# Swapping residues in a minibinder against a CASTOR ACT domain-containing protein

The target was a CASTOR ACT domain-containing protein from the Terrabacteria group.

Target sequence: MFWIESVRDRNDMSKMQNQDTRRSLAASQIYIEVLEAEMSICKVQDLSLADWKSDLCFTAKTDEENSLVCQTKAVPENTSKRDDGWKIMRIRGVLDFSLIGILAGISTELADHEIGIFVISTYNTDYILVKSKDMGKALEVLDKRGYQITSN

Starting binder sequence: GERVELEFNGMRVSVRVLRTYKGKRLAEIVYEGPRPLTEEEVREVLRRARPRFSEKNRRVLRRLLESGLKVRRFEYGARDRYIIYAEFLN

The two are predicted to dock like this:
């Protein structure tokens, strides 16, 4: 969840400029790493064929599905539905530990540019997948907002 | 990508060489520990890790160690995991 100040008591144009500056300053403290992987989002019969040796293997088991997000080359034969053509990035960290709403800010920025995402949260961080066709635009949008982007 | 792991002051430290969106090179240090590393400790970690990298990345680390460093320390979440970027000082 991120923090938004009220603008009721100020000139509308001045408040809009101040808000945009605050979002850019907050973004400049946030580091995002682009990973070199082509990913698939899958529904699988069971998780026994997941490639647990991979550094990019995400699983979820619920009362409704067995879900596997993995590199496309590792999609197992017991996959019943697959959605290919995803690229992946992750939040690496923030300089200001008091910042909140980091994922929400990234999600909002991409949504404002018509870029759909798929998110996986882990103990260490959030992974953000975007369609391969959208990754170039996604990185440009985030860079222009001020996000610090790294890769190999 | 190339990753070097080593022991430093009782901590397991992971080192990578990355690049920014604009193409500038930097070093990343990741570890779990009680406190952030000082700039001197960052330099020593990089110095110890450097010989274990490929020639290309050894050259990047040499240039970083010979320069003034901009050290950025950050975390994500309420944990004792630290991530440090060591960049060229402009």
């Amino acid at each position: 969840m991120f923090w938004i100040e009220s603008v009721r008591d100020r000139n509308d144009m001045s408040k809009m400029q101040n808000q945009d500056t605050r979002r850019s300053l907050a973004a400049s403290q946030i580091y995002i790493e682009v990973l070199e992987a082509e990913m698939s989002i899958c529904k699988v019969q069971d998780l026994s064929l997941a490639d647990w040796k991979s550094d990019l293997c995400f699983t979820a088991k619920t009362d409704e599905e067995n879900s596997l997000v993995c590199q496309t080359k590792a999609v197992p034969e017991n996959t019943s539905k697959r959605d290919d053509g995803w690229k992946i990035m992750r939040i690496r960290g923030v300089l200001d530990f008091s910042l909140i709403g980091i994922l929400a800010g990234i999600s909002t920025e991409l949504a404002d540019h018509e870029i759909g995402i798929f998110v996986i949260s882990t103990y260490n961080t959030d992974y953000i997948l975007v369609k391969s066709k959208d990754m170039g635009k996604a990185l440009e949008v985030l860079d222009k907002r001020g996000y610090q982007i790294t890769s190999n | 990508g190339e990753r070097v792991e080593l022991e430093f002051n009782g901590m397991r430290v992971s080192v990578r060489v990355l690049r920014t969106y604009k193409g500038k090179r930097l070093a990343e240090i990741v570890y779990e520990g009680p406190r952030p590393l000082t700039e001197e400790e960052v330099r020593e970690v990089l110095r110890r890790a450097r010989p274990r990298f490929s020639e290309k990345n050894r050259r990047v680390l040499r240039r970083l160690l010979e320069s003034g460093l901009k050290v950025r320390r950050f975390e994500y979440g309420a944990r004792d995991r630290y991530i440090i970027y060591a960049e060229f000082l402009n």

All structures and binding effects described here were predicted by computation rather than measured.

## Step 1: F74Y/E87D

In the starting binder, loop residue Phe74 lay against the target's Tyr31 and its Arg92–Leu95 stretch, while Glu87 on strand 5 grazed Tyr31. Under F74Y/E87D, predicted affinity went up, and both swaps were carried forward.

Tyr74 traded target Arg92 for Gln29, Asp87 made no lasting contact, and binder Arg72 lost its hydrogen bond to Tyr31. The added hydroxyl may have suited the polar Gln29, but the contacts did not clearly explain the gain.

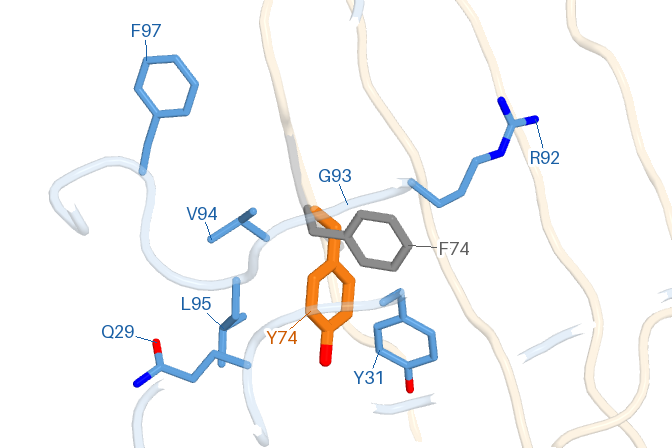
F74Y near target Gln29, Tyr31 and Arg92–Leu95, with the old side chain gray, the new one orange and target residues blue. These views use one predicted model apiece and draw its polar contacts as dashes; the description keeps to bonds found in a majority of the models.

## Step 2: R16L/R19Y/E28N

On binder strand 2, Arg16 formed a salt bridge with target Glu33, and Arg19 paired backbones with target Ser151. Glu28 on strand 3 bridged to target Arg92. The variant was a large predicted regression from the best design so far and was dropped.

It could not be placed reliably on the target. Removing both salt bridges was a plausible cause, although Tyr19 may have contributed.

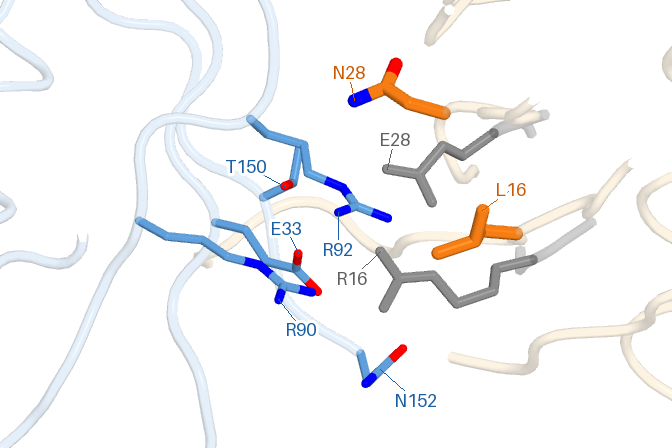
R16L/E28N laid onto the earlier pose, near target Glu33, Arg90 and Arg92.

## Step 3: R72P/D87E

Neither Arg72, on binder strand 4, nor Asp87 had a stable partner on the target. Variant R72P/D87E was predicted to be affinity-lowering and was set aside.

Pro72 touched target Leu95, and Glu87 hydrogen-bonded to target Tyr31, so the contacts did not account for the loss. Proline, which lacks a backbone NH, may have strained the strand.

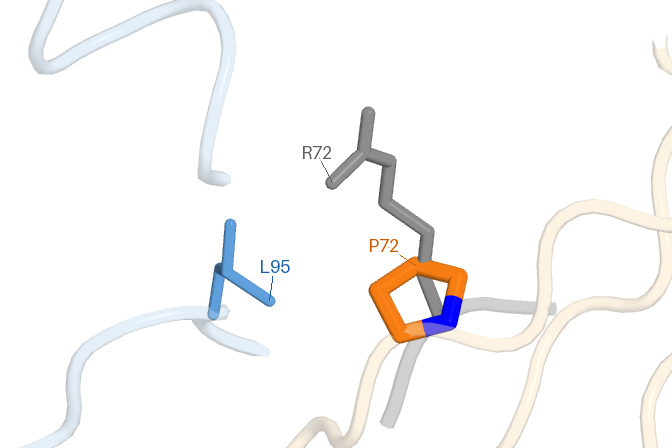
R72P beside target Leu95.

## Step 4: Y76E/D87E

The binder's loop residue Tyr76 nestled against target Ile91, Val94, Ile102 and Thr125 and hydrogen-bonded to Asp126; binder Asp87 had no partner. Placed in the best design so far, Y76E/D87E seemed unfavorable to predicted binding and was not kept.

Glu76 formed a salt bridge with target Arg92 and a hydrogen bond to the Gly93 backbone, while Glu87 bonded to target Tyr31. In this version of the loop, the polar gains apparently did not repay the lost aromatic packing.

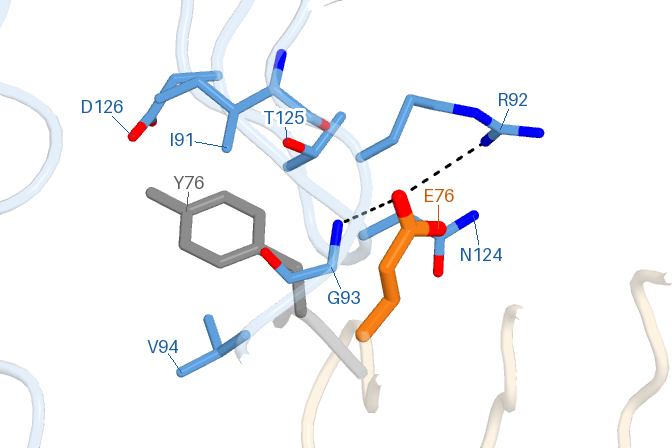
Y76E with target Ile91–Val94 and Asn124–Asp126.

## Step 5: R72P/E75D

Binder Arg72 still lacked a regular contact, while Glu75 in the adjoining loop paired backbones with target Val94 and leaned on Phe97. Under R72P/E75D, computed affinity went down, and the pair was discarded.

Asp75 preserved both interactions, and Pro72 only brushed target Leu95. With so little changed at the interface, suspicion again fell on proline's effect on the backbone.

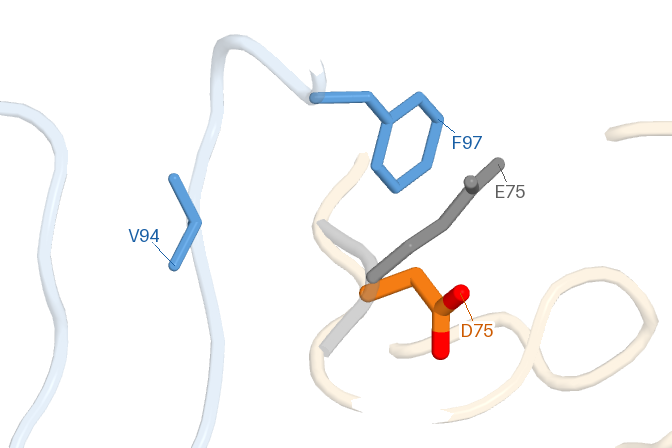
E75D beside target Val94 and Phe97.

## Step 6: Y74P/E75D

Binder Tyr74 covered target Gln29, Tyr31 and Gly93–Leu95, and its neighbor Glu75 engaged target Val94 and Phe97. This pair was a predicted improvement and became part of the best design so far, alongside Asp87.

Pro74 retained the tyrosine's partners except Gln29. Asp75 kept the backbone bond to Val94 but left Phe97, and binder Arg72 settled against Leu95. Proline may have stiffened the loop while offering a compact nonpolar surface, though neither swap was tested alone.

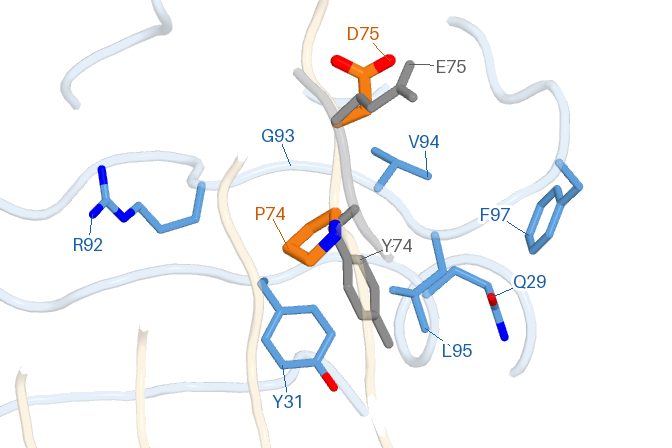
Y74P/E75D with target Gln29, Tyr31, Arg92–Leu95 and Phe97.

## Step 7: R72P/R73K

Binder Arg72 now rested on target Tyr31 and Leu95, and the loop's Arg73 skimmed target Val94 and Leu95. Variant R72P/R73K was modelled as strongly affinity-lowering and was rejected.

Neither new residue held a contact. The binder shifted, and its Pro74 lost Tyr31 and Leu95, suggesting that proline at 72 disturbed the placement of the following loop.

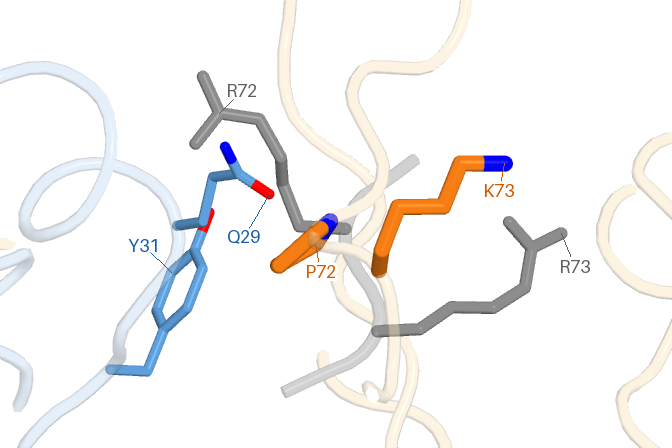
R72P/R73K near target Gln29 and Tyr31, with the old binder laid onto the new pose.

## Step 8: R72P/Y76E

Binder Arg72 lay on target Tyr31 and Leu95, while binder Tyr76 sat among Ile91, Gly93, Ile102 and Thr125 and bonded to Asp126. These swaps appeared highly unfavorable to computed binding, and the best design so far stood.

No dependable binding arrangement emerged. Altering the strand and removing the loop's aromatic ring together may have left this region too little support.

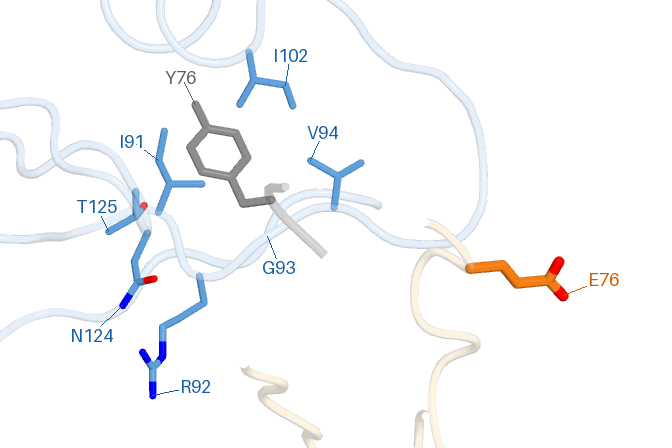
Y76E laid onto the earlier pose, near target Ile91, Gly93, Ile102 and Thr125.

## Step 9: R73K/Y76E/D87E

Binder Arg73 only skimmed target Val94 and Leu95, Tyr76 occupied the target patch around Ile91 and Ile102, and Asp87 had no steady partner. Under R73K/Y76E/D87E, predicted affinity rose sharply, and all three swaps were carried forward.

Glu87 hydrogen-bonded to target Tyr31, presumably helped by its longer reach, while Lys73 grazed Leu95 and Glu76 made no lasting contact. Their neighbors rearranged: binder Arg72 bonded to the backbone of target Ser28, and binder Pro74 and Arg79 met target Phe97. Pro74 left Tyr31 and Gly93, and binder Asp75 gave up its backbone bond to Val94.

Y76E/D87E had lowered predicted affinity in step 4, when binder positions 73–75 were different. With Lys73, Pro74 and Asp75 present, releasing the tyrosine may have let the loop gather around Phe97. The value of a swap can depend on its neighbors.

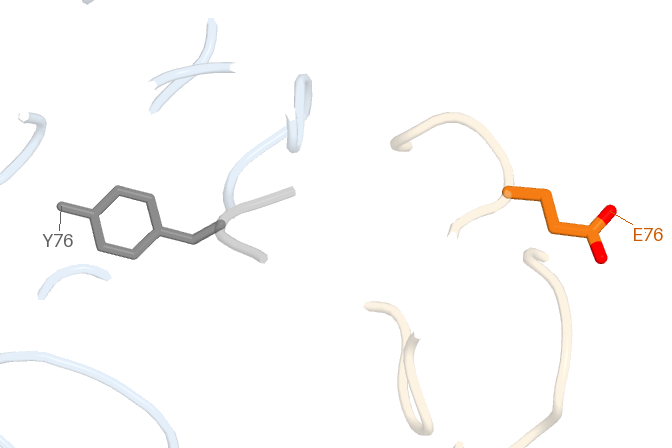
Y76E, with the old binder laid onto the new pose and no target residue close enough to draw.

## Step 10: P74A/Y82Q

Binder Pro74 pressed against target Leu95 and Phe97, and Tyr82 on strand 5 also met Phe97. The prediction was a regression from the best design so far, so neither swap stayed.

Ala74 lay along target Gly93–Leu95, and Gln82 had no stable contact. Binder Asp75 regained target Val94 and Phe97, but Arg72 lost target Ser28. Removing the proline and tyrosine rings from around Phe97 probably outweighed the recovered contacts.

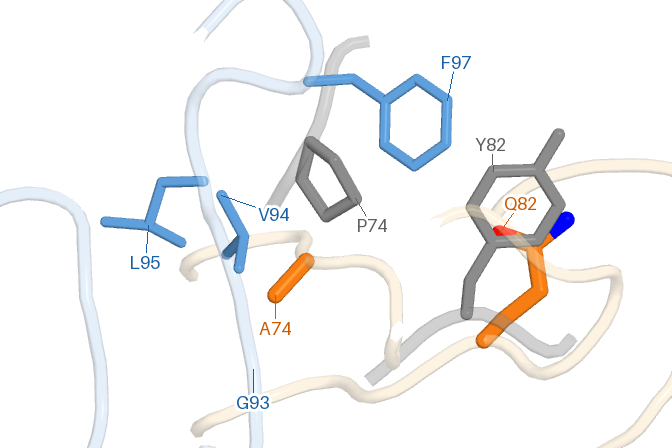
P74A/Y82Q with target Gly93–Leu95 and Phe97.

## Step 11: R19G/R72K/Y82Q

Binder Arg19 paired backbones with target Ser151 and touched Asn152. Arg72 hydrogen-bonded to target Ser28 and Tyr31 and lay on Leu95, while Tyr82 met target Phe97. The variant was predicted to be strongly affinity-lowering and was dropped.

Its position on the target was uncertain. Glycine could have loosened strand 2, lysine lacks arginine's broad hydrogen-bonding group, and glutamine offers no aromatic face; any of these might have mattered.

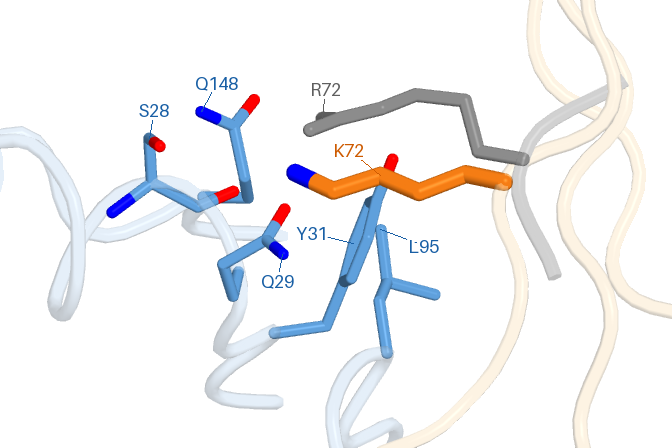
R72K laid onto the earlier pose, near target Ser28, Tyr31 and Leu95.

## Step 12: E28Q/E87R

Binder Glu28 formed a salt bridge with target Arg92 while sitting near the like-charged Glu33, and binder Glu87 bonded to Tyr31. In the model, E28Q/E87R seemed very unfavorable to binding, and it was set aside.

Gln28 hydrogen-bonded to Glu33, and Arg87 to target Tyr31 and Gln148. However, the binder shifted, pulling its Arg72 and Pro74 off target Leu95, and Pro74 off Phe97. The new bonds apparently could not replace the salt bridge and nonpolar packing.

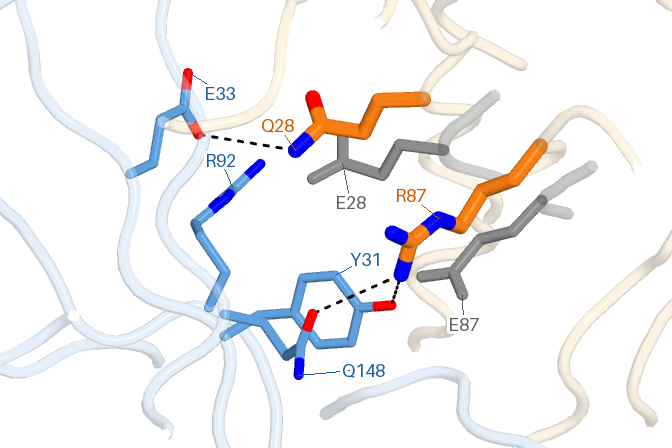
E28Q/E87R with target Tyr31, Glu33, Arg92 and Gln148.

## Step 13: R72K/E87H

Binder Arg72 and Glu87 both hydrogen-bonded to target Tyr31, with Arg72 also reaching Ser28 and Leu95. Under R72K/E87H, expected affinity fell steeply, and the swaps were not retained.

There was no trustworthy pose to inspect, but changing both hydrogen-bond partners of Tyr31 may have undone that side of the interface.

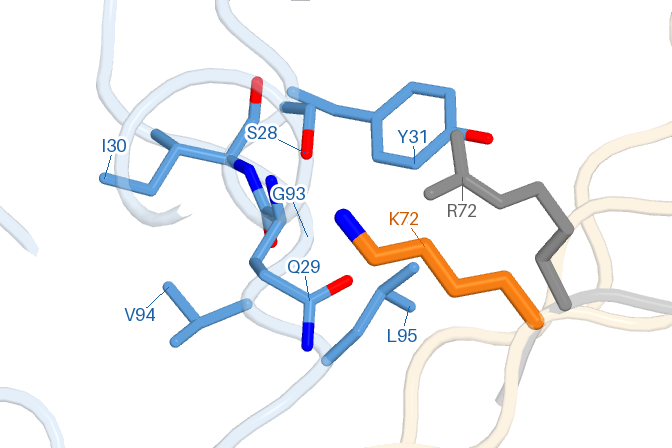
R72K laid onto the earlier pose, beside target Ser28–Tyr31 and Gly93–Leu95.

## Step 14: R72K/K73Y

Binder Arg72 linked target Ser28, Tyr31 and Leu95, whereas its neighbor Lys73 scarcely reached Leu95. The computed result was a large regression, leaving the best design so far unchanged.

Again, the binder could not be placed with confidence. The recurrence suggested that positive charge alone was insufficient at 72, although the bulky Tyr73 could have shared the blame.

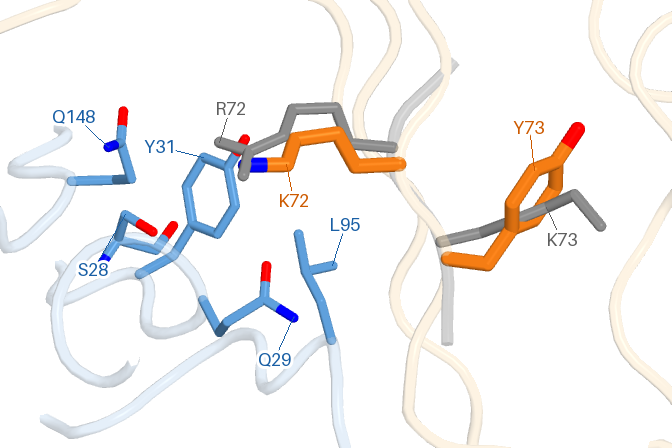
R72K/K73Y laid onto the earlier pose, near target Ser28, Tyr31 and Leu95.

## Step 15: R72K/R81Q/I83F

Besides Arg72, with its bonds to target Ser28 and Tyr31, this step changed the binder's Arg81, a loop residue near the like-charged target Arg92, and Ile83 on strand 5, which rested on Arg92 and Gly93. The variant was modelled as strongly affinity-lowering and was discarded.

No reliable complex was predicted. Any relief of charge repulsion by Gln81 was presumably outweighed by the loss of Arg72, the bulk of Phe83, or both.

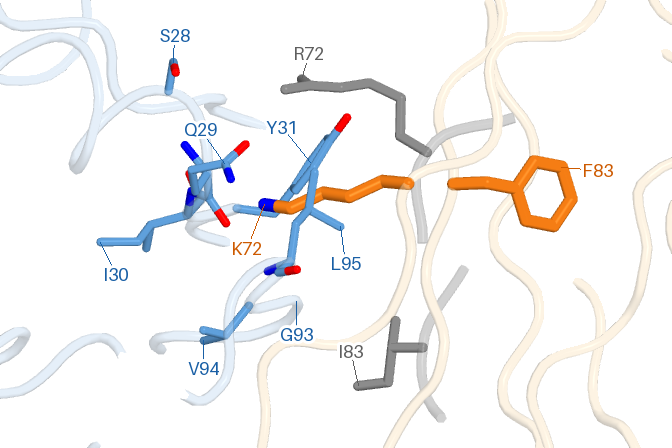
R72K/I83F laid onto the earlier pose, near target Ser28, Tyr31, Gly93 and Leu95.

## Step 16: L18H/I83Y

Leu18 on binder strand 2 lay against target Ser151 and Asn152, and binder Ile83 against Arg92 and Gly93. Placed in the best design so far, L18H/I83Y seemed highly unfavorable to predicted binding and was not kept.

His18 hydrogen-bonded to target Thr150 and the Ser151 backbone, and Tyr83 kept the isoleucine's partners. Yet the binder shifted, and its Arg72 and Pro74 lost target Leu95. The larger side chains may have gained local contacts at the expense of the overall fit.

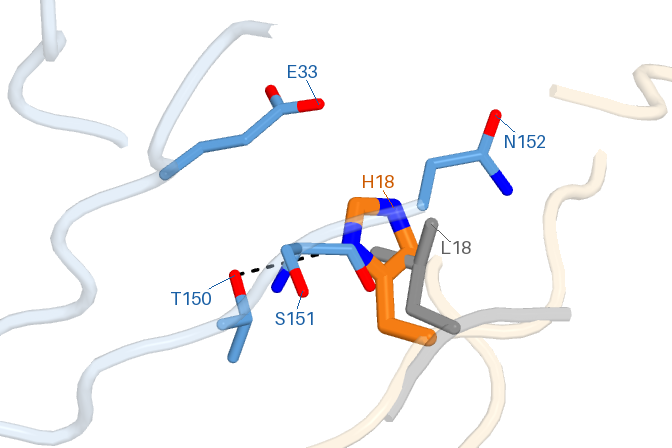
L18H with target Glu33 and Thr150–Asn152.

## Step 17: G1D/E28G

The binder's N-terminal Gly1 lightly touched target Asn152, while Glu28 lay against target Arg92 and formed a salt bridge with it. Under G1D/E28G, predicted affinity dropped sharply, and both swaps were rejected.

The binder took a different pose, with Asp1 on target Leu95 and Gly28 making no stable contact. As in steps 2 and 12, losing the Arg92 salt bridge may have removed an interaction that oriented the binder.

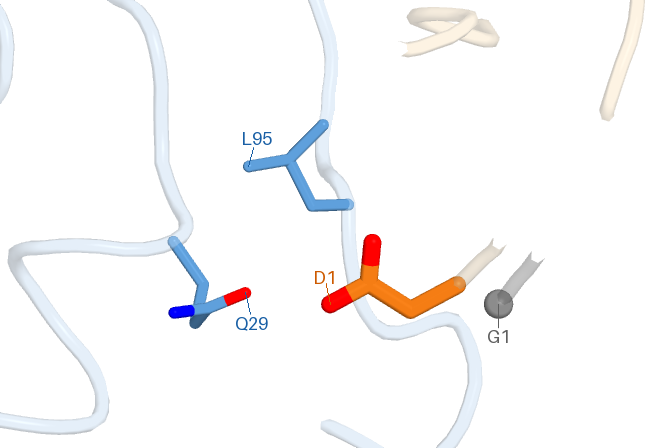
G1D near target Gln29 and Leu95, with the old binder laid onto the new pose.

## The resulting design: R73K/F74P/E75D/Y76E

The best design overall came from step 9, with a confidently modelled interface and far better predicted binding than the start. Binder position 87 had returned to its original glutamate.

Final binder sequence: GERVELEFNGMRVSVRVLRTYKGKRLAEIVYEGPRPLTEEEVREVLRRARPRFSEKNRRVLRRLLESGLKVRKPDEGARDRYIIYAEFLN

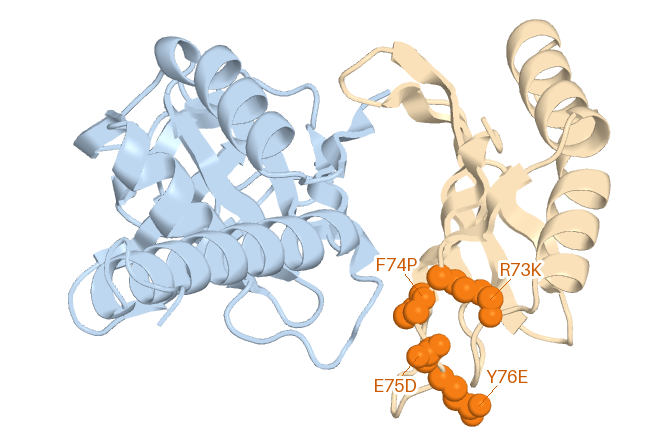
The whole final complex, with the target pale blue, the binder pale orange and the side chains that differ from the start as orange spheres.

## What the predictions favored

At one side of the interface, the predictions favored arginine at binder position 72, to reach target Ser28, Tyr31 and Leu95, and glutamate at 87, to hydrogen-bond with Tyr31. The target's nonpolar Leu95 and Phe97 suited proline at 74, with the binder's Arg79 and aromatic Tyr82 also meeting Phe97. Binder Ile83 and Tyr85 covered the surface around target Gly93. Glutamate at 76 was favored only together with Lys73, Pro74, Asp75 and Glu87.

Elsewhere, the best design kept complementary charges: binder Arg16, Glu28 and Lys22 faced target Glu33, Arg92 and Asp143, respectively. Binder Arg19 and Tyr21 paired backbones with target Ser151 and Ile149, supported by nonpolar packing from binder Leu18 and Leu26. Positions 21, 22, 26 and 85 were never varied.

The predictions disfavored variants that put proline or lysine at 72, removed the charge at 28, put glutamine at 82, enlarged 83 to an aromatic residue, or placed arginine or histidine at 87. Because swaps always came in groups, each preference remains an inference. More broadly, new hydrogen bonds did not pay off when the binder also slipped away from target Leu95.